User: A glutamine on one of the target's helices sits in the middle of this binding site. The target is a PqqD family protein from Actinomycetota, and the binder is a nanobody.

Target sequence: MRASSAYEIKHVRGGVAPALLADPSRVDQVEVLELESGEVVLLWDLGAADARRVVRALREELLTLEAEQFIARCRALDAQLAGGAGGLR

Starting nanobody: EVQVVESGGGLVQPGGSLRLSCAASGFSSENTEYMYGWYRQAPGNQHERVAIILFAGITLYPDSVKGRFTISRDNAKNTGYLQMNSLKSEDTAVYYCATSDPYSSAARDLYWGQGTQVTVSS

How do they meet?

Expert: All structures and binding changes here are computed predictions, not observations. Numbering runs sequentially along each chain, without an antibody scheme.

That glutamine, target Q80, hydrogen-bonds with the binder's framework Y39 and the backbone of A98 in CDR3. CDR2 covers a nonpolar patch spanning two target helices, including V54, A57, L58, L77 and L81, while CDR3 reaches target R73 and R75. The starting nanobody is the baseline until a design improves on it, and only then do mutations carry forward.

User: What does I52T do in CDR2?

Expert: It is predicted to be harmless, with no real gain, so the baseline stays. Isoleucine rests against target Q80 and L81, whereas the shorter threonine reaches only Q80. The backbone of binder M35 gains a hydrogen bond to Q80, which may offset the loss.

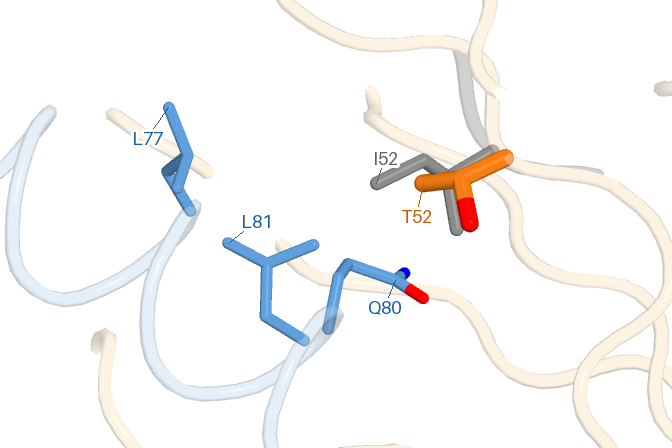
I52T, with the old side chain in gray, the new one in orange, and target L77, Q80 and L81 in blue. Only one of the repeated predictions is pictured each time, with dashes for its possible hydrogen bonds; only those that persist from model to model count as bonds in the text.

User: How about G37E/F55Y, in CDR1 and CDR2?

Expert: This design is predicted to bind far worse and is dropped. In the baseline, G37 grazes target Q80, and F55 lies against target A57, L58, E61 and R73. The mutant has no reliable placement, so its contacts cannot be read. Glutamate may crowd a tight space, or tyrosine's hydroxyl may fit poorly.

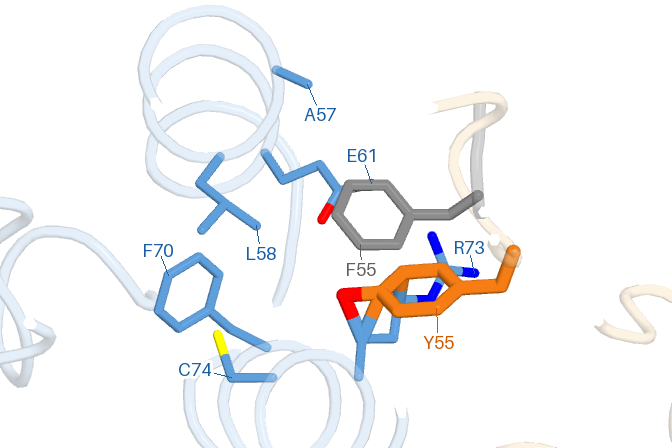
F55Y with target A57, L58, E61 and R73.

User: And Y61D/L110H?

Expert: The pair is expected to hurt badly, leaving the baseline unchanged. Y61 only skims target D50, but L110 in CDR3 sits against target A79 and Q80. No dependable complex emerges for the mutant. Losing leucine's nonpolar cover is a plausible cause, as is putting an aspartate near D50.

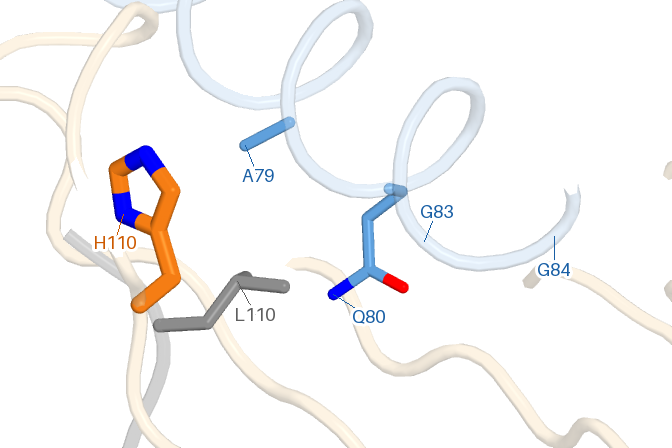
L110H with target A79, Q80, G83 and G84.

User: What happens with L54I/P102I?

Expert: It is computed to be favorable and becomes the baseline. Position 54 still meets target L77, and position 102 in CDR3 still meets target R73. Binder F55 now reaches L77 too, while binder Y103 loses its hydrogen bond to R73. Side chains that branch near the backbone may seat these loops better, though neither mutation can be credited alone.

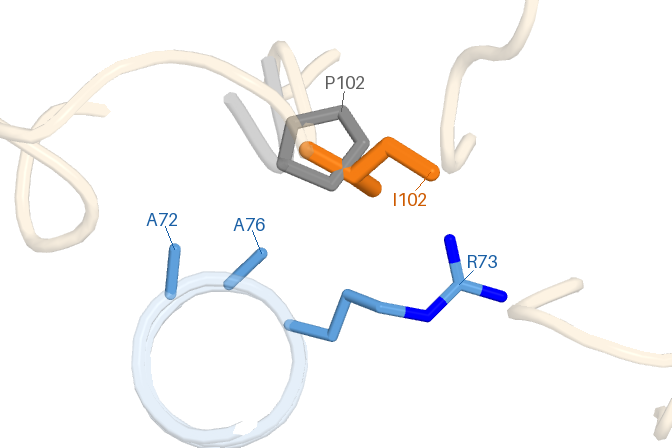
P102I beside target A72, R73 and A76.

User: What about I58V/R108I?

Expert: The design is about as likely to bind as the baseline, by the model, and is not kept. Valine in CDR2 loosens the contact I58 has with target R53 and V54. In CDR3, isoleucine trades arginine's salt bridge to target D78 for packing against R75 and A76. The gains and losses may cancel.

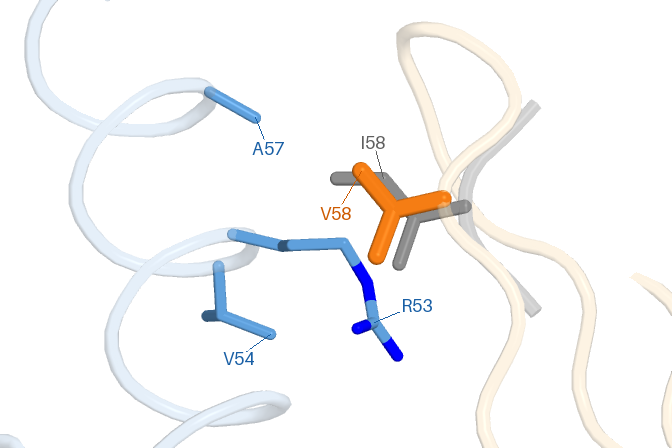
I58V near target R53, V54 and A57.

User: How does E33Q/I58F fare?

Expert: It is predicted to be very harmful, so the baseline holds. E33 in CDR1 forms a salt bridge with target R73, which neutral glutamine hardly contacts. F58 meets target R53 and V54 as isoleucine does, but binder F55 loses target A57. The missing charge pair is a likely cost, and the bulky ring may add to it.

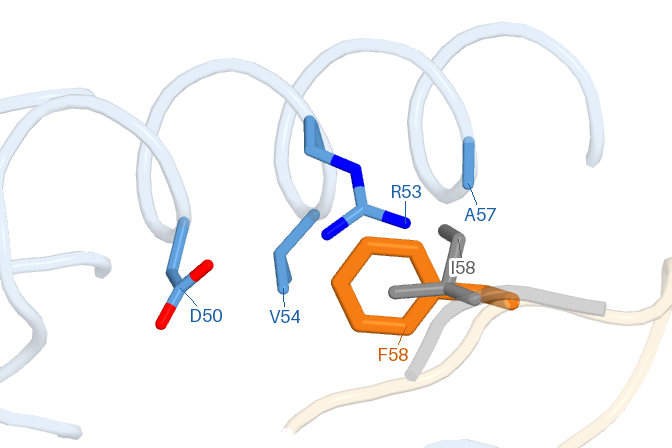
I58F with target D50, R53, V54 and A57.

User: And G37P/A56V?

Expert: This pair is expected to hurt and is set aside. Proline presses on target Q80 where glycine only brushes it, and position 56 shifts its faint contact from target A57 to E61. Despite new packing elsewhere, binder Y39 loses a hydrogen bond to Q80, and binder M35 leaves target A76 and L77. Proline may disturb the fit around the glutamine.

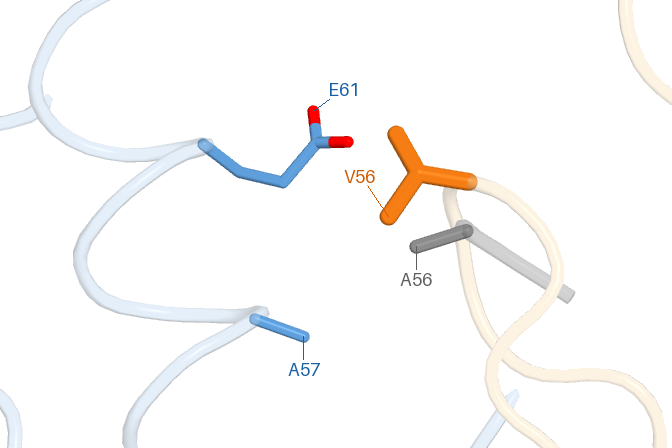
A56V near target A57 and E61.

User: What does F55N/A107M do?

Expert: The design is predicted to bind worse and is discarded. Phenylalanine covers target A57, L58, E61 and L77, while asparagine merely grazes A57 and E61. In CDR3, methionine loses alanine's contact with target R75 and finds no lasting partner. A small polar residue at 55 probably leaves the target's leucines poorly covered.

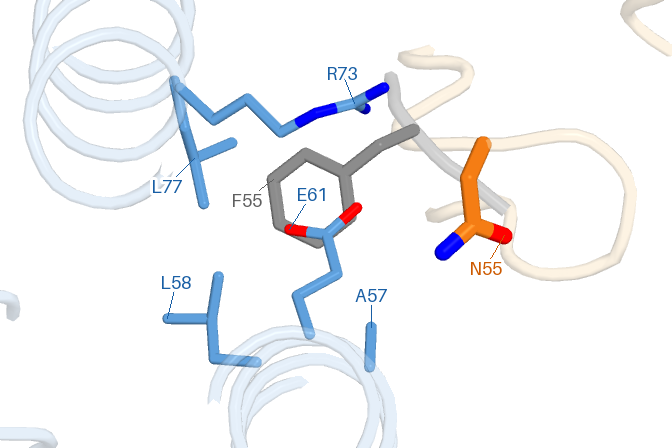
F55N with target A57, L58, E61 and L77.

User: What about F55L alone?

Expert: That mutation is predicted to be helpful and joins the baseline. Leucine keeps only target L58 from the ring's broader footprint. Meanwhile, the backbones of binder M35 and G37 gain hydrogen bonds to target Q80, and M35 picks up target R73 as binder I102 loses it. A smaller, still nonpolar side chain may let CDR1 settle closer.

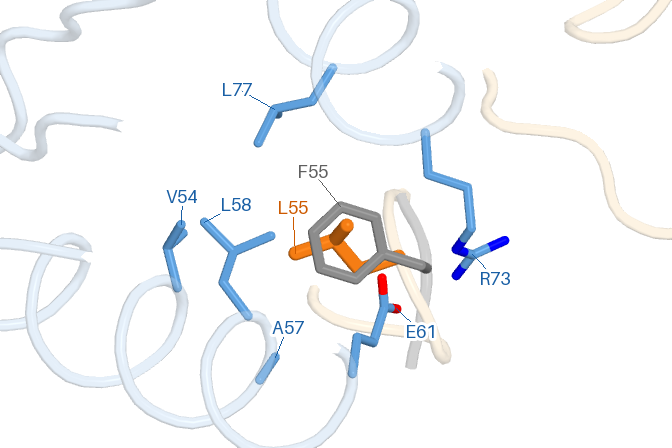
F55L among target V54, A57, L58, E61, R73 and L77.

User: And restoring the starting residues with I54L/I102P?

Expert: The reversal is computed to be strongly unfavorable, so both isoleucines stay. Position 54 touches target L77 either way, while position 102 moves from target A72 to R73. Binder M35 loses R73, though binder S100 gains hydrogen bonds to target A76 and Q80. These contacts do not explain so large a drop.

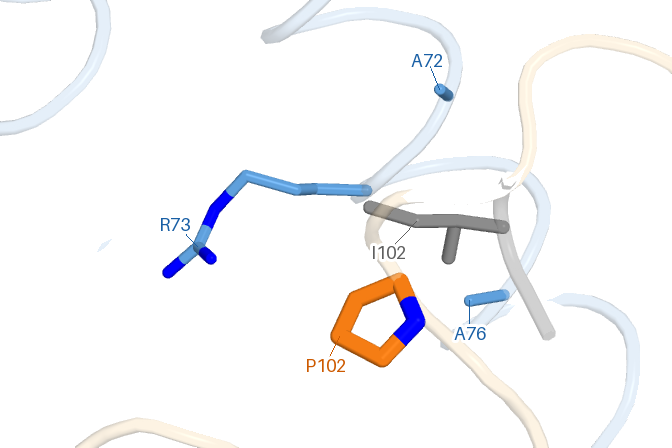
I102P beside target A72, R73 and A76.

User: How does E33D compare?

Expert: It is expected to make little difference, and the baseline keeps glutamate. Aspartate preserves the salt bridge to target R73, and binder L55 adds contact with target A57. This suggests that the acid's length matters little as long as the charges pair.

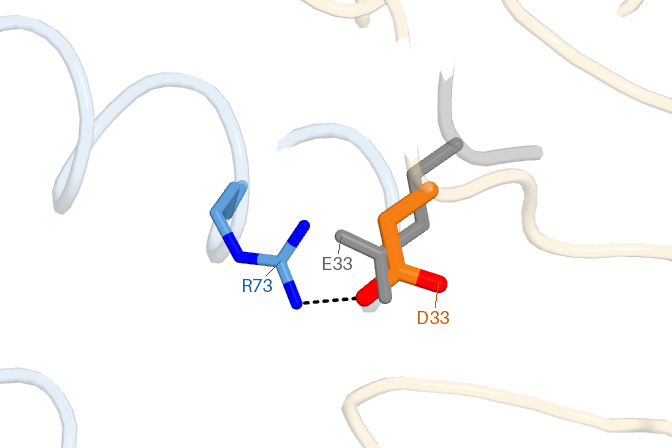
E33D with target R73.

User: What about M35T/I54V?

Expert: This design is more likely to bind, by the model, and takes over as the baseline. Methionine in CDR1 lies across target R73, A76 and L77, with its backbone bonded to Q80. Threonine instead nestles against Q80 and hydrogen-bonds to it. V54 keeps target L77 and adds Q80. Binder L55 and I102 both gain contact with R73, L55 with a backbone hydrogen bond as well. Together, the smaller residues seem to fit more closely around the helix.

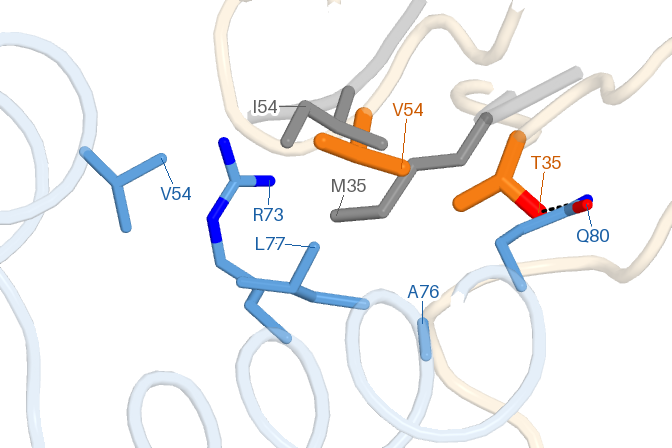
M35T/I54V with target R73, A76, L77 and Q80.

User: And I52L/L55Y?

Expert: The pair is predicted to bind much worse and is not kept. Position 52 retains target Q80 and L81. Tyrosine lies on target R73 and A76, giving up L58 and the backbone hydrogen bond to R73. Binder V54, I102 and Y103 also lose contact with target Q80, R73 and Q69, respectively. The larger ring may push neighboring loops out of place.

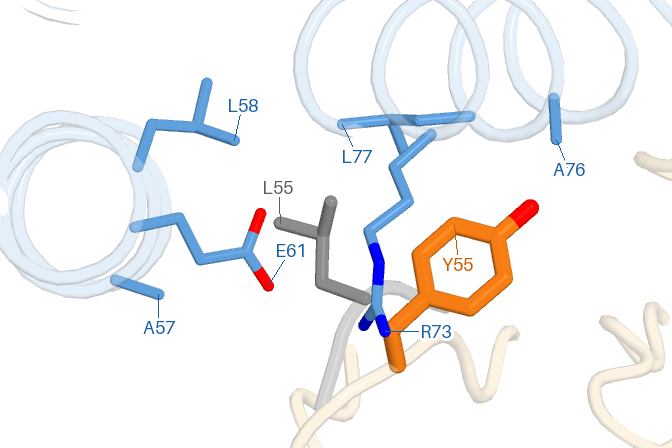
L55Y with target L58, R73 and A76.

User: What does L55Y/L60N do?

Expert: It is computed to be highly unfavorable, and the baseline stands. L55 normally contacts target L58 and R73, and L60 contacts target D50 and V54, but the mutant cannot be placed with confidence. Every design with tyrosine at 55 fares badly, which casts suspicion on it, although each carries a second mutation.

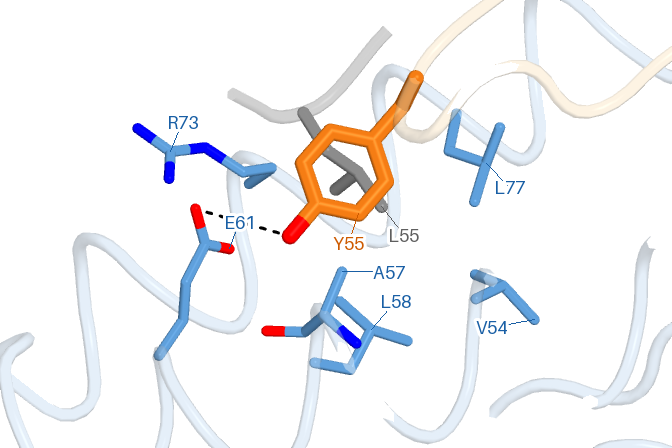
L55Y with target V54, A57, L58, E61, R73 and L77.

User: How about S105P in CDR3?

Expert: It is predicted to be harmless but no improvement, so serine stays. Neither residue touches the target consistently. Binder T35 gains target A76 while binder Y103 loses target Q69, suggesting only a minor adjustment.

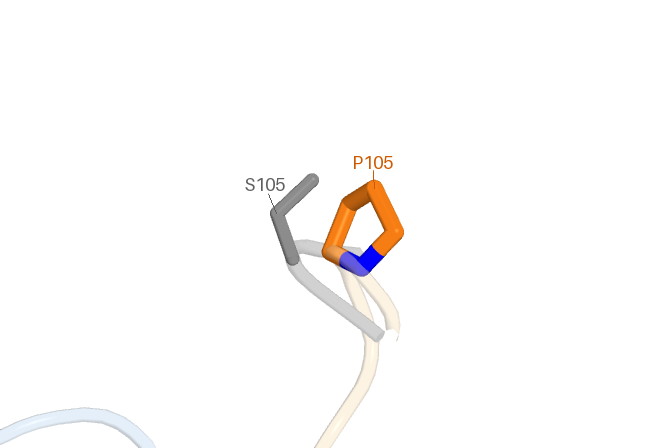
S105P, with no target residue close enough to draw.

User: And G37L/A56Y?

Expert: By the model, this design is far less likely to bind, and it is dropped. The nanobody docks differently, and position 37 loses its light contact with target Q80. Where alanine only skims target E61 and R73, tyrosine spreads over target V54, A57, L58, E61 and L77, with hydrogen bonds to R53 and E61. Those contacts belong to another arrangement, so they probably replace the original fit instead of adding to it.

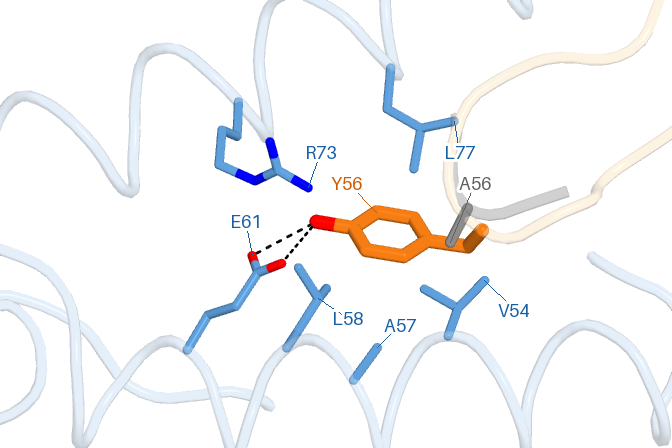
A56Y, with the old binder laid onto the new pose, near target V54, A57, L58, E61 and L77.

User: What happens with I102V/R108V?

Expert: The pair is expected to help and enters the baseline. V102 keeps the contact with target R73. R108 rests on target R75, whereas valine also reaches A76 and A79, and the backbone of binder S105 gains a hydrogen bond to R75. A compact nonpolar residue plausibly suits those alanines. Removing the charge may not be enough, since the earlier design with R108I shows no gain.

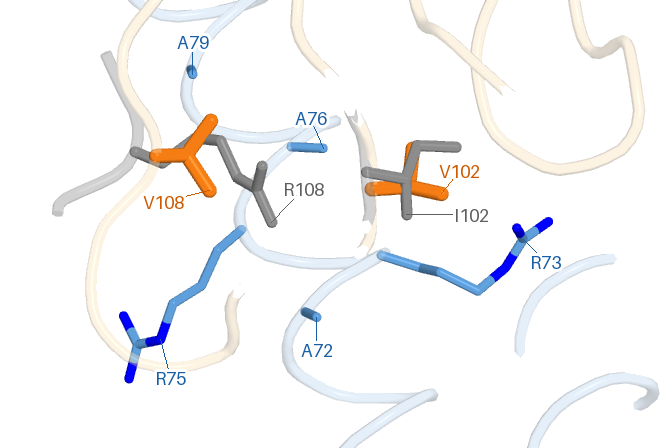
I102V/R108V along target A72, R73, R75, A76 and A79.

User: What about L55F/D101G?

Expert: It is predicted to be harmful, so the baseline is retained. Phenylalanine keeps target L58 and R73 and adds E61 and L77, while glycine loses aspartate's slight contact with target A76. Binder K66 even gains a salt bridge to target D50, so the contacts alone do not explain the decline. Glycine may loosen CDR3, and the result agrees with the earlier preference for leucine at 55.

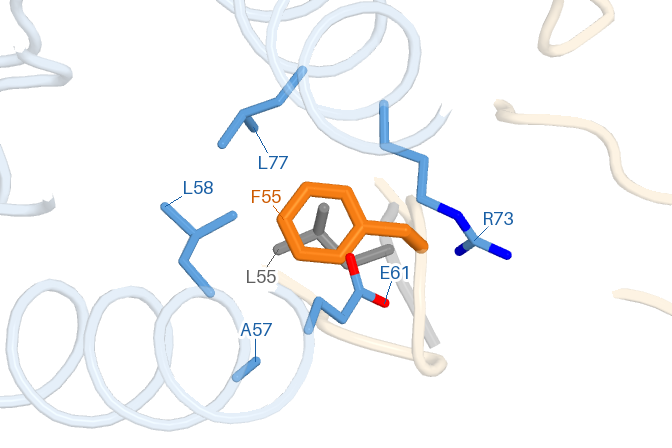
L55F among target L58, E61, R73 and L77.

User: Which design is best overall?

Expert: It is the one carrying M35T/L54V/F55L/P102V/R108V relative to the start. It is predicted to bind far better than the starting nanobody, and its interface is modelled with confidence.

Final nanobody: EVQVVESGGGLVQPGGSLRLSCAASGFSSENTEYTYGWYRQAPGNQHERVAIIVLAGITLYPDSVKGRFTISRDNAKNTGYLQMNSLKSEDTAVYYCATSDVYSSAAVDLYWGQGTQVTVSS

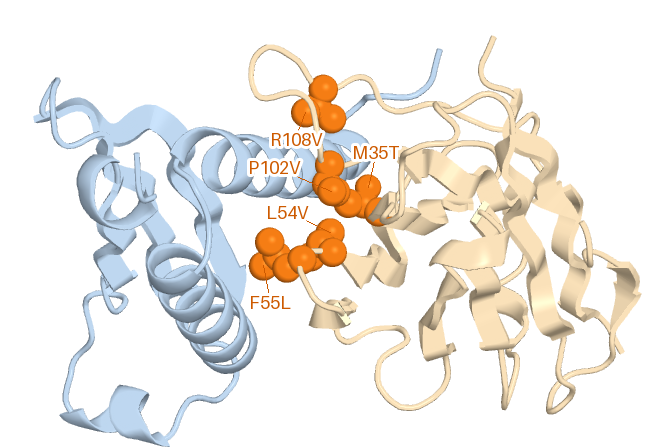
The whole final complex, with the target in pale blue, the binder in pale orange and the side chains that differ from the start as orange spheres.

User: So what does this target want from a binder?

Expert: The predictions favor a close fit around target Q80, with hydrogen bonds from binder T35, Y39 and the backbones of G37 and A98, surrounded by nonpolar I52, V54 and L110. The binder's framework extends the interface, with H47, Y96 and W112 covering the target's tail from G83 to L88.

Along the helices, they favor modest aliphatic side chains. The clearest case is leucine at binder position 55, against target L58. Valines at 54, 102 and 108 also fit, though their support comes from paired mutations. An acid at binder position 33, glutamate or aspartate, complements target R73.

They disfavor tyrosine or asparagine at 55, replacing glycine at 37, and more polar substitutes for the binder's leucines at 60 and 110, again on evidence from paired mutations. Bulk that merely adds contacts is not expected to help when it disturbs the fit around target Q80.